Scientist: A tyrosine sits in a helix among leucines, lysines and arginines on our target, a type II toxin-antitoxin system RelE/ParE family toxin. The binder is a 75-residue minibinder.

Target sequence: MPETRVVFYQEEEGEVPVLDWLTRLLQEDRKGYANCVARIKQLGASGYELRRPAVDYLRDGIYELRAKHIHVQYRILYFFHGQNVAILAHAIIKEDTSVPPIDIERAIARKLVFEKNPEVHTYVKEQRDGQD

Starting binder: QSLKTFFYNNGYSEDNDDAQDEFADGFLAYLDRFLEEALRSGGGSSESVKDEFFNDDDVFDDFLREYVREYLRRQ

The two are predicted to dock like this:
């Protein structure tokens, strides 16, 4: 199975940082949202085979997924779990030539938390198959 | 491979602002129609419907497939 399942990191208390970030982006910058979604779906289709310029490796198992709209650059930091799952851990609007260390460290911390208890930190949307 | 691979190889590129803008317009129009239809069908709040759309690969794949077919028809 060559496709990669892309999932959102979820905090134990229920917050879903990257999904919440995307939701705000849809309200404030709709075209930026569309281009971020395009890249996320591209990550799902290609997985670890996705190359520059769409992604780059940062450090400590953290990759950056790159999107842009006109002059605004977006970065979605992610890591792999096993061979076929990518976890979206943190997202920013990039304002410097590189992703700031504090943002990379946030993604690393979430990776470590996720690895200790993956099920608790995997976003699963509400069940819809409860009819009759 | 798929229409997704064809689209990314032939239309969508980081270095082509016009292609990104056209994709974004088409995607957002499709998303708006999807949200309207889902809400009419009793799909719940707009946020829960947006989550369903984003996480439903079949809906996105259908949009991309139709978008690429229309793009090719214009060529």
């Amino acid at each position: 199975m060559p496709e990669t399942r892309v999932v959102f990191y979820q905090e134990e208390e229920g917050e879903v940082p990257v999904l919440d970030w995307l939701t705000r982006l849809l309200q404030e910058d709709r075209k930026g949202y569309a281009n971020c979604v395009a890249r996320i779906k591209q990550l799902g289709a290609s997985g670890y085979e996705l190359r520059r310029p769409a992604v780059d490796y940062l450090r400590d198992g953290i990759y950056e997924l790159r999107a842009k709209h006109i002059h605004v650059q977006y970065r979605i930091l992610y890591f792999f779990h096993g061979q076929n799952v990518a976890i979206l851990a943190h997202a920013i609007i990039k304002e410097d030539t590189s992703v700031p260390p504090i943002d990379i460290e946030r993604a690393i911390a979430r990776k470590l938390v996720f690895e200790k208890n993956p099920e608790v930190h995997t976003y699963v949307k509400e069940q819809r198959d409860g009819q009759d | 491979q798929s229409l997704k691979t064809f689209f990314y190889n032939n239309g969508y590129s980081e270095d082509n602002d016009d292609a990104q803008d056209e994709f974004a317009d088409g995607f957002l129009a499709y998303l708006d129609r999807f949200l309207e239809e889902a809400l009419r069908s009793g799909g719940g709040s707009s946020e829960s419907v947006k989550d369903e759309f984003f996480n439903d690969d079949d809906v996105f794949d259908d949009f991309l497939r139709e978008y690429v077919r229309e793009y090719l028809r214009r060529q």

What do we know about the pair?

Colleague: Every structure and every verdict on binding here is predicted, and none is measured. The model cannot place the starting binder on the target with confidence. Each variant is compared with the baseline, the best design up to that point.

Scientist: What does T5L do, in the binder's first helix?

Colleague: It is predicted to be neutral. Leucine replaces a small polar side chain with a larger hydrophobic one, but neither version docks convincingly, so the starting design remains the baseline.

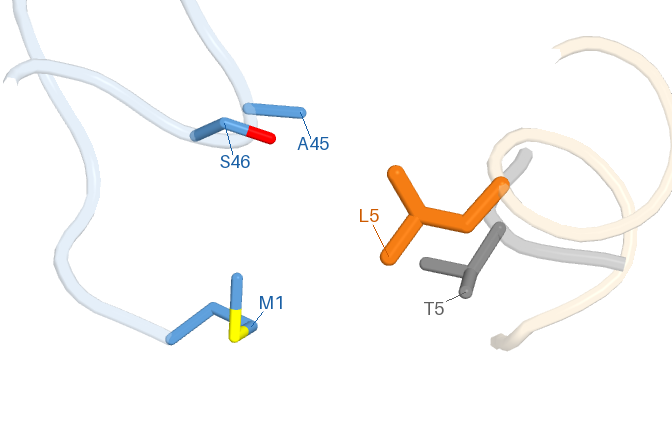
T5L near target Met1, Ala45 and Ser46, with the old side chain gray, the new one orange and target residues blue. Only one of the repeated predictions is pictured each time, with dashes for its possible hydrogen bonds; the text follows the consensus of the predictions, so the two can differ.

Scientist: And L31I, in the second helix?

Colleague: The calculation disfavors it. Isoleucine branches closer to the backbone and generally suits helices less well, though without a reliable pose that explanation is a guess.

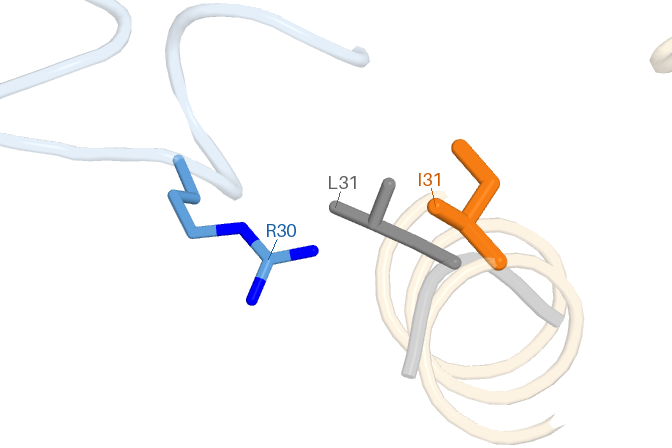
L31I near target Arg30, with the old binder laid onto the new pose.

Scientist: Suppose L28Q accompanies L31I.

Colleague: That pair is predicted to be deleterious. Glutamine makes the second helix less hydrophobic, but the binder's placement is still uncertain, and L31I is already disfavored alone.

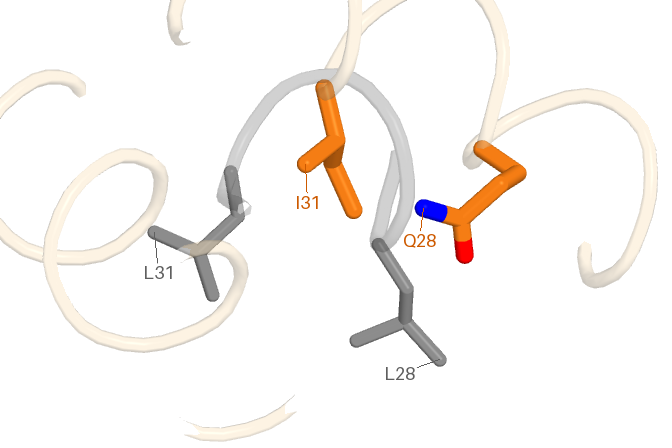
L28Q and L31I, with the old binder laid onto the new pose and no target residue close enough to draw.

Scientist: What about D21A, in the same helix?

Colleague: The variant is less likely to bind, by the model. It removes a negative charge, which could matter against a site rich in basic residues, but there are no trustworthy contacts to check that against.

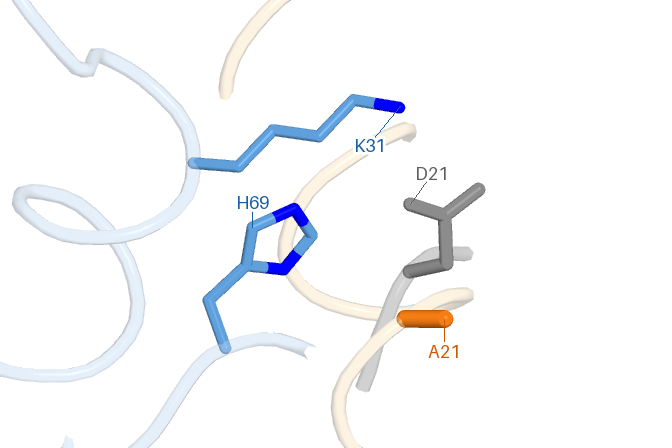
D21A near target Lys31 and His69.

Scientist: How do K50R and E52A fare together, in the third helix?

Colleague: They are predicted to be beneficial, and both enter the baseline. The binder now has a credible pose, with Arg50 lying against target Leu19 and Ala52 making no lasting contact. Arginine offers a long, flat-tipped side chain for packing, while alanine removes a charge and favors helix formation. Either could be responsible.

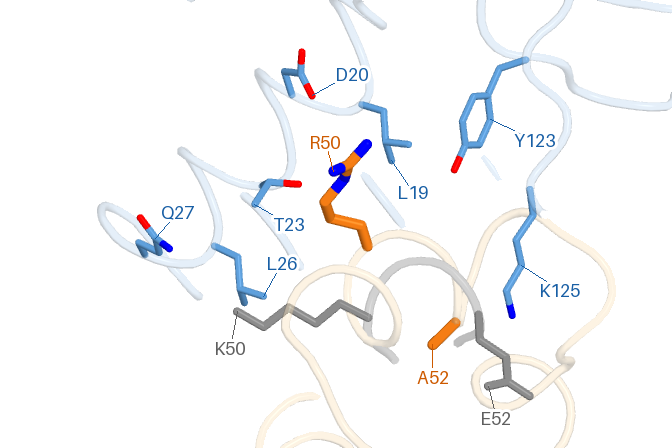
K50R and E52A with target Leu19, Asp20, Thr23, Leu26, Gln27, Tyr123 and Lys125.

Scientist: What happens with Y8F, in the first helix?

Colleague: The modelled interaction gets stronger, so Phe8 joins the baseline. Binder Tyr8 hydrogen bonds to the backbone of target Gln42 and rests against Gln42 and Ala45. Without the hydroxyl, the ring settles on Ala38, Lys41 and Gln42 instead, suggesting that this helical surface suits a nonpolar ring. Binder Ser2 and Thr5 also gain hydrogen bonds to target Glu3, although binder Lys4 comes near the similarly charged target Lys41.

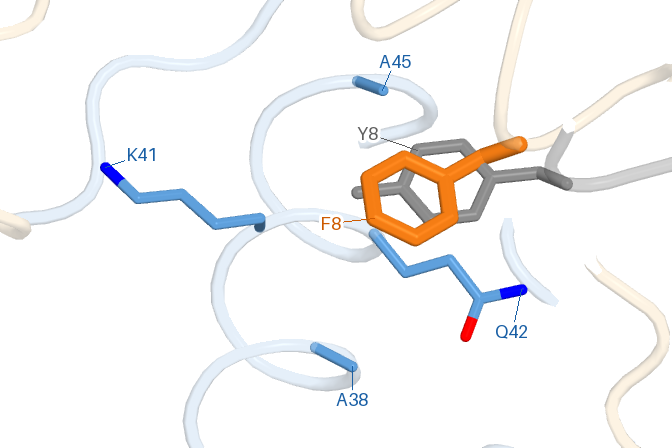
Y8F with target Ala38, Lys41, Gln42 and Ala45.

Scientist: Take Y12A, in the loop after the first helix, with D57P in the fourth helix.

Colleague: That is computed to be strongly unfavorable. In the baseline, binder Tyr12 covers target Ala38, and binder Asp57 forms a salt bridge with target Lys41. The variant has no dependable pose at all. Losing the ring, losing the charge or straining a helix with proline could each contribute.

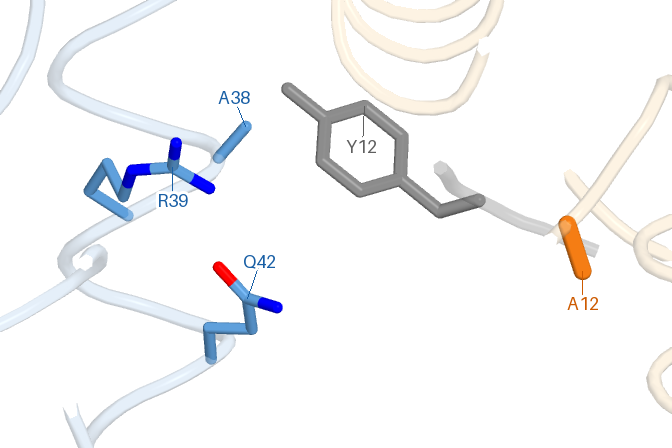
Y12A with target Ala38, Arg39 and Gln42, the variant laid onto the earlier design's pose.

Scientist: What if T5L is paired with Q20N, in the second helix?

Colleague: The pair is disfavored by the calculation. Leu5 cannot make the hydrogen bond from Thr5 to target Glu3, and binder Ser2 loses its bond there too. Gln20 brushes target Asn35, Arg39 and Lys68, whereas the shorter asparagine only grazes Asn35. Binder Tyr12 and Phe60 gain contacts, apparently too little to compensate.

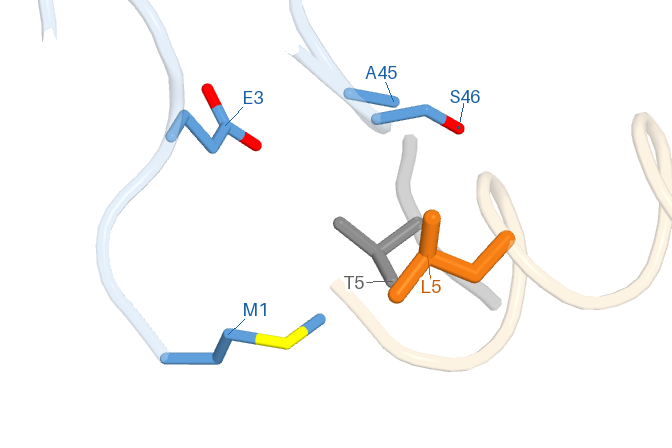
T5L with target Met1, Glu3, Ala45 and Ser46.

Scientist: And L31H in the second helix, with F54L in the third?

Colleague: This variant is more likely to bind, by the model, and becomes the baseline. His31 keeps the old leucine's contact with target Leu26 but leaves Tyr33. Leu54 retains target Phe8, Leu22 and Val37, gives up Leu19 and Ile40, and adds a backbone hydrogen bond to Lys41.

Elsewhere, binder Tyr12 gains a hydrogen bond to target Asn35 and packing against Arg39, and binder Arg50 bonds to target Thr23. The bonds to target Glu3 disappear, as does the close approach of binder Lys4 to target Lys41. A smaller residue at 54 may let the binder seat differently, but neither substitution is tested alone.

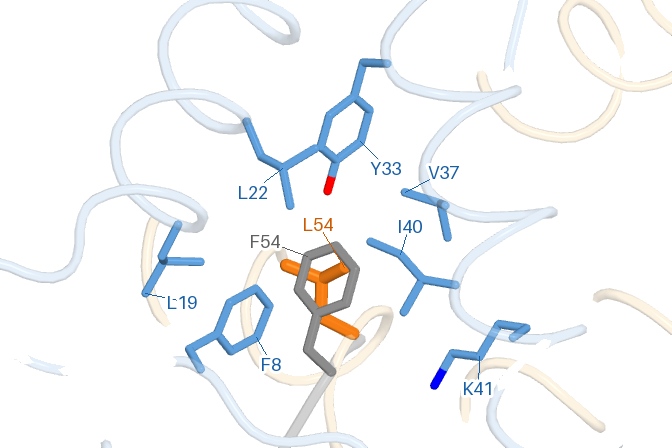
F54L with target Phe8, Leu19, Leu22, Tyr33, Val37, Ile40 and Lys41.

Scientist: How does Y12A do alongside V68A, in the fourth helix?

Colleague: The modelled interaction gets much weaker. Ala12 still touches target Arg39 but loses the tyrosine's hydrogen bond to Asn35 and its packing on Ala38. Binder Asp51 also leaves target Lys125, despite new contacts elsewhere. Both variants lacking Tyr12 fare badly, which suggests it matters. Still, Val68, which has no stable target contact, might support the binder's own fold.

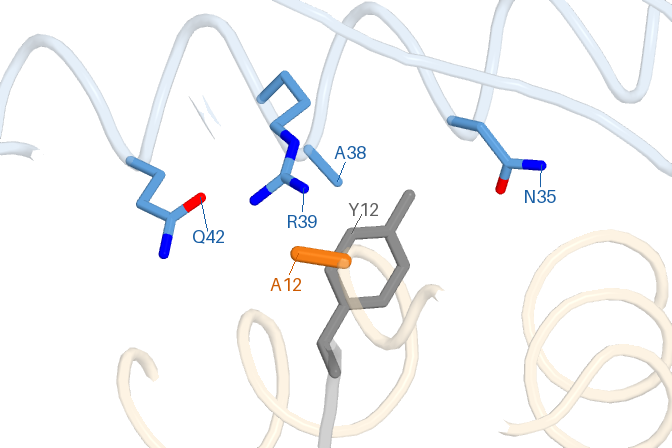
Y12A with target Asn35, Ala38, Arg39 and Gln42.

Scientist: What about Q20N by itself?

Colleague: It is predicted to be strongly deleterious. Binder Gln20 now lies against target Lys68, and asparagine, one methylene shorter, only skims Lys68 and Asn35. Binder Tyr12 trades its hydrogen bond to target Asn35 for one to the Lys68 backbone, while binder Phe8 loses target Ala38 and binder Arg50 loses target Leu19. Glutamine's reach seems to help hold the wider interface in register.

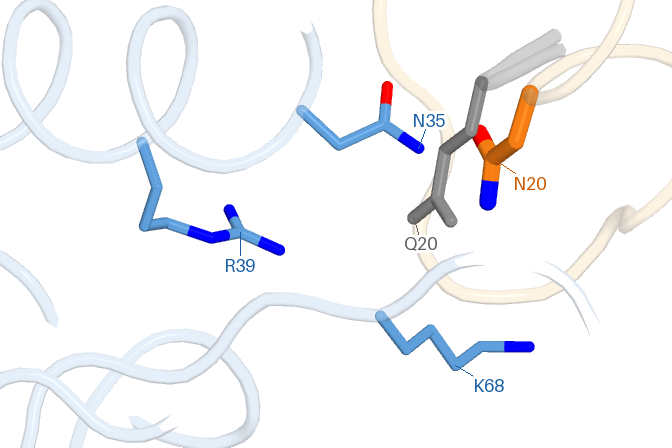
Q20N with target Asn35, Arg39 and Lys68.

Scientist: Suppose K4F, in the first helix, comes with Q20N.

Colleague: The calculation heavily disfavors the combination. Phe4 extends the lysine's contact with target Ala45 to Lys41 and Gln42, but binder Phe8 loses Lys41, and Asn20 falls short of target Lys68. Since Q20N is so costly alone, this says little about K4F except that it offers no rescue.

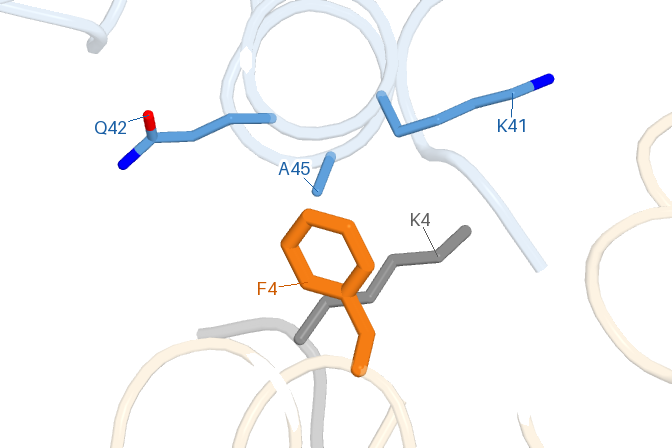
K4F with target Lys41, Gln42 and Ala45.

Scientist: What comes of D17F and F23V, both in the second helix?

Colleague: The variant is far less likely to bind, by the model. Phe17 can lean on target Lys68 but cannot replace the aspartate's salt bridge to it, and Val23 no longer reaches target Ala38 as phenylalanine does. Binder Phe8 also loses Ala38, binder Glu14 loses its salt bridge to target Arg39, and binder Asp51 slips off target Lys125. Charge pairing and packing suffer together, so the blame cannot be divided.

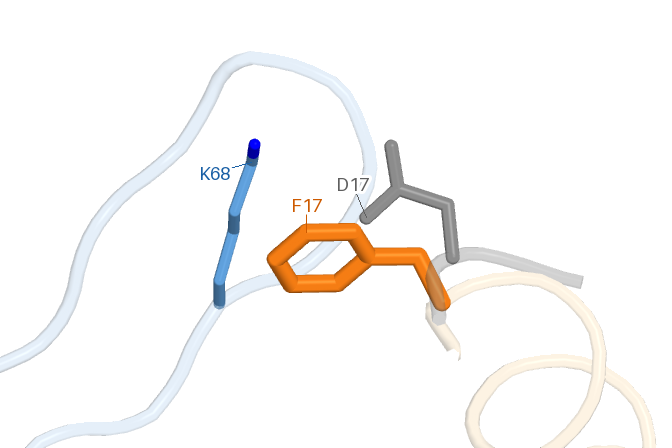
D17F with target Lys68.

Scientist: And D51E, in the third helix?

Colleague: It is computed to be unfavorable. Glutamate keeps the charge and the hydrogen bond to target Tyr123, but packs against Leu19 instead of Lys125. Binder Arg50 moves from target Leu19 to Leu26. The longer acid may crowd its neighbor while bringing a charge toward a hydrophobic surface.

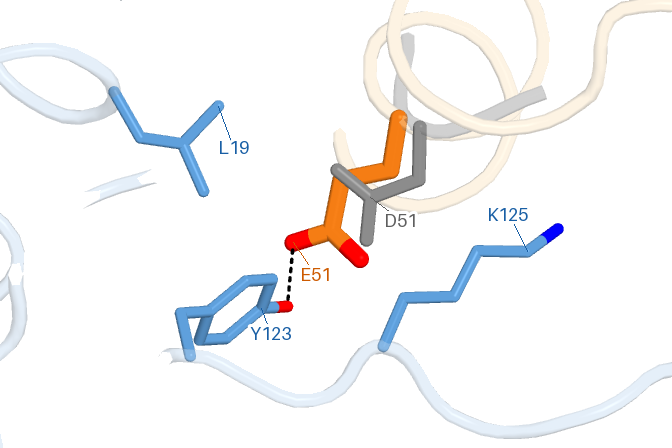
D51E with target Leu19, Tyr123 and Lys125.

Scientist: What if T5L is added to D51E?

Colleague: Against the baseline, the modelled interaction gets weaker. Leu5 reaches target Ala45, where Thr5 has no lasting contact. However, Glu51 again takes up target Leu19, and binder Arg50 shifts to Leu26, this time also losing its hydrogen bond to Thr23. The extra hydrophobic contact does not appear to offset that rearrangement.

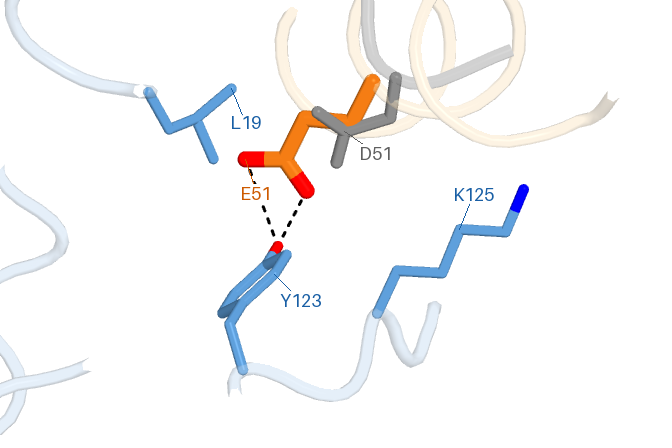
D51E with target Leu19, Tyr123 and Lys125.

Scientist: How about H31F in the second helix and R50Y in the third?

Colleague: Together they are predicted to be highly deleterious. Phe31 contacts target Leu26 just as histidine does. Tyr50 abandons the arginine's partners, target Leu19 and Thr23, to pack on Leu26 and hydrogen bond to Gln27, and binder Asp51 loses its bond to target Tyr123. The contacts point toward position 50, though H31F cannot be cleared.

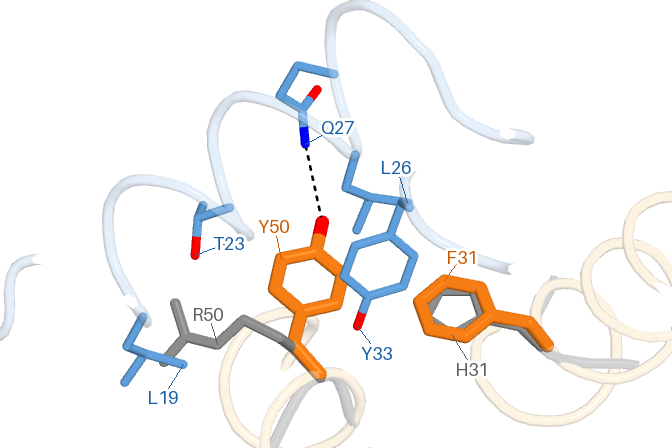
R50Y and H31F with target Leu19, Thr23, Leu26, Gln27 and Tyr33.

Scientist: Which design comes out best overall?

Colleague: The one carrying Y8F, L31H, K50R, E52A and F54L. It is far more likely to bind than the starting design, by the model, and its interface is predicted with confidence.

Its sequence: QSLKTFFFNNGYSEDNDDAQDEFADGFLAYHDRFLEEALRSGGGSSESVRDAFLNDDDVFDDFLREYVREYLRRQ

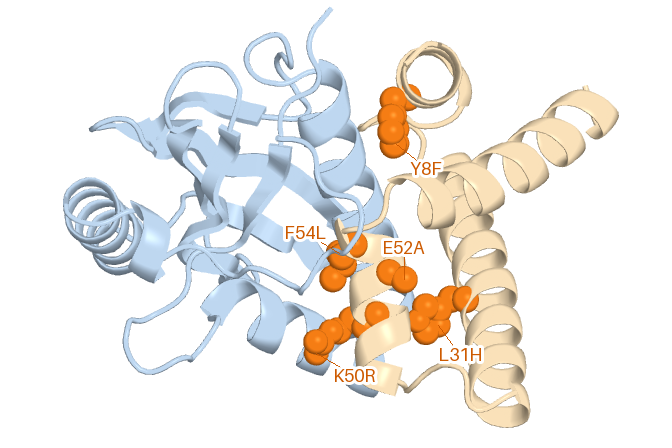
The whole final complex, with the target pale blue, the binder pale orange and side chains that differ from the start as orange spheres.

Scientist: So what does this target want from a binder?

Colleague: The predictions favor hydrophobic coverage along the target helix bearing Tyr33, Ala34, Val37 and Ala38. Binder Phe8, Phe23, Phe27, Leu28 and Phe60 supply it, while Leu54 reaches from target Val37 to Leu22 and Phe8. Binder Tyr12 combines a ring for packing with hydrogen bonding to target Asn35.

Around that center, the modelled interface pairs binder acids with target bases: Glu14 with Arg39, Asp17 with Lys68, Asp21 and Asp25 with Lys31, Asp32 with Arg30, and Asp57 with Lys41. Binder Arg50 spans target Leu19 and Thr23, and binder His31 rests on target Leu26. Many of these positions are never varied alone, so their individual worth is uncertain.

The clearest preferences, from single substitutions, are phenylalanine over tyrosine at binder position 8, glutamine over asparagine at 20, and aspartate over glutamate at 51. The predictions argue against shortening Gln20 or lengthening Asp51 and, more tentatively, against trimming Tyr12 or Phe23, removing the acids that face target lysines, or putting tyrosine in place of Arg50.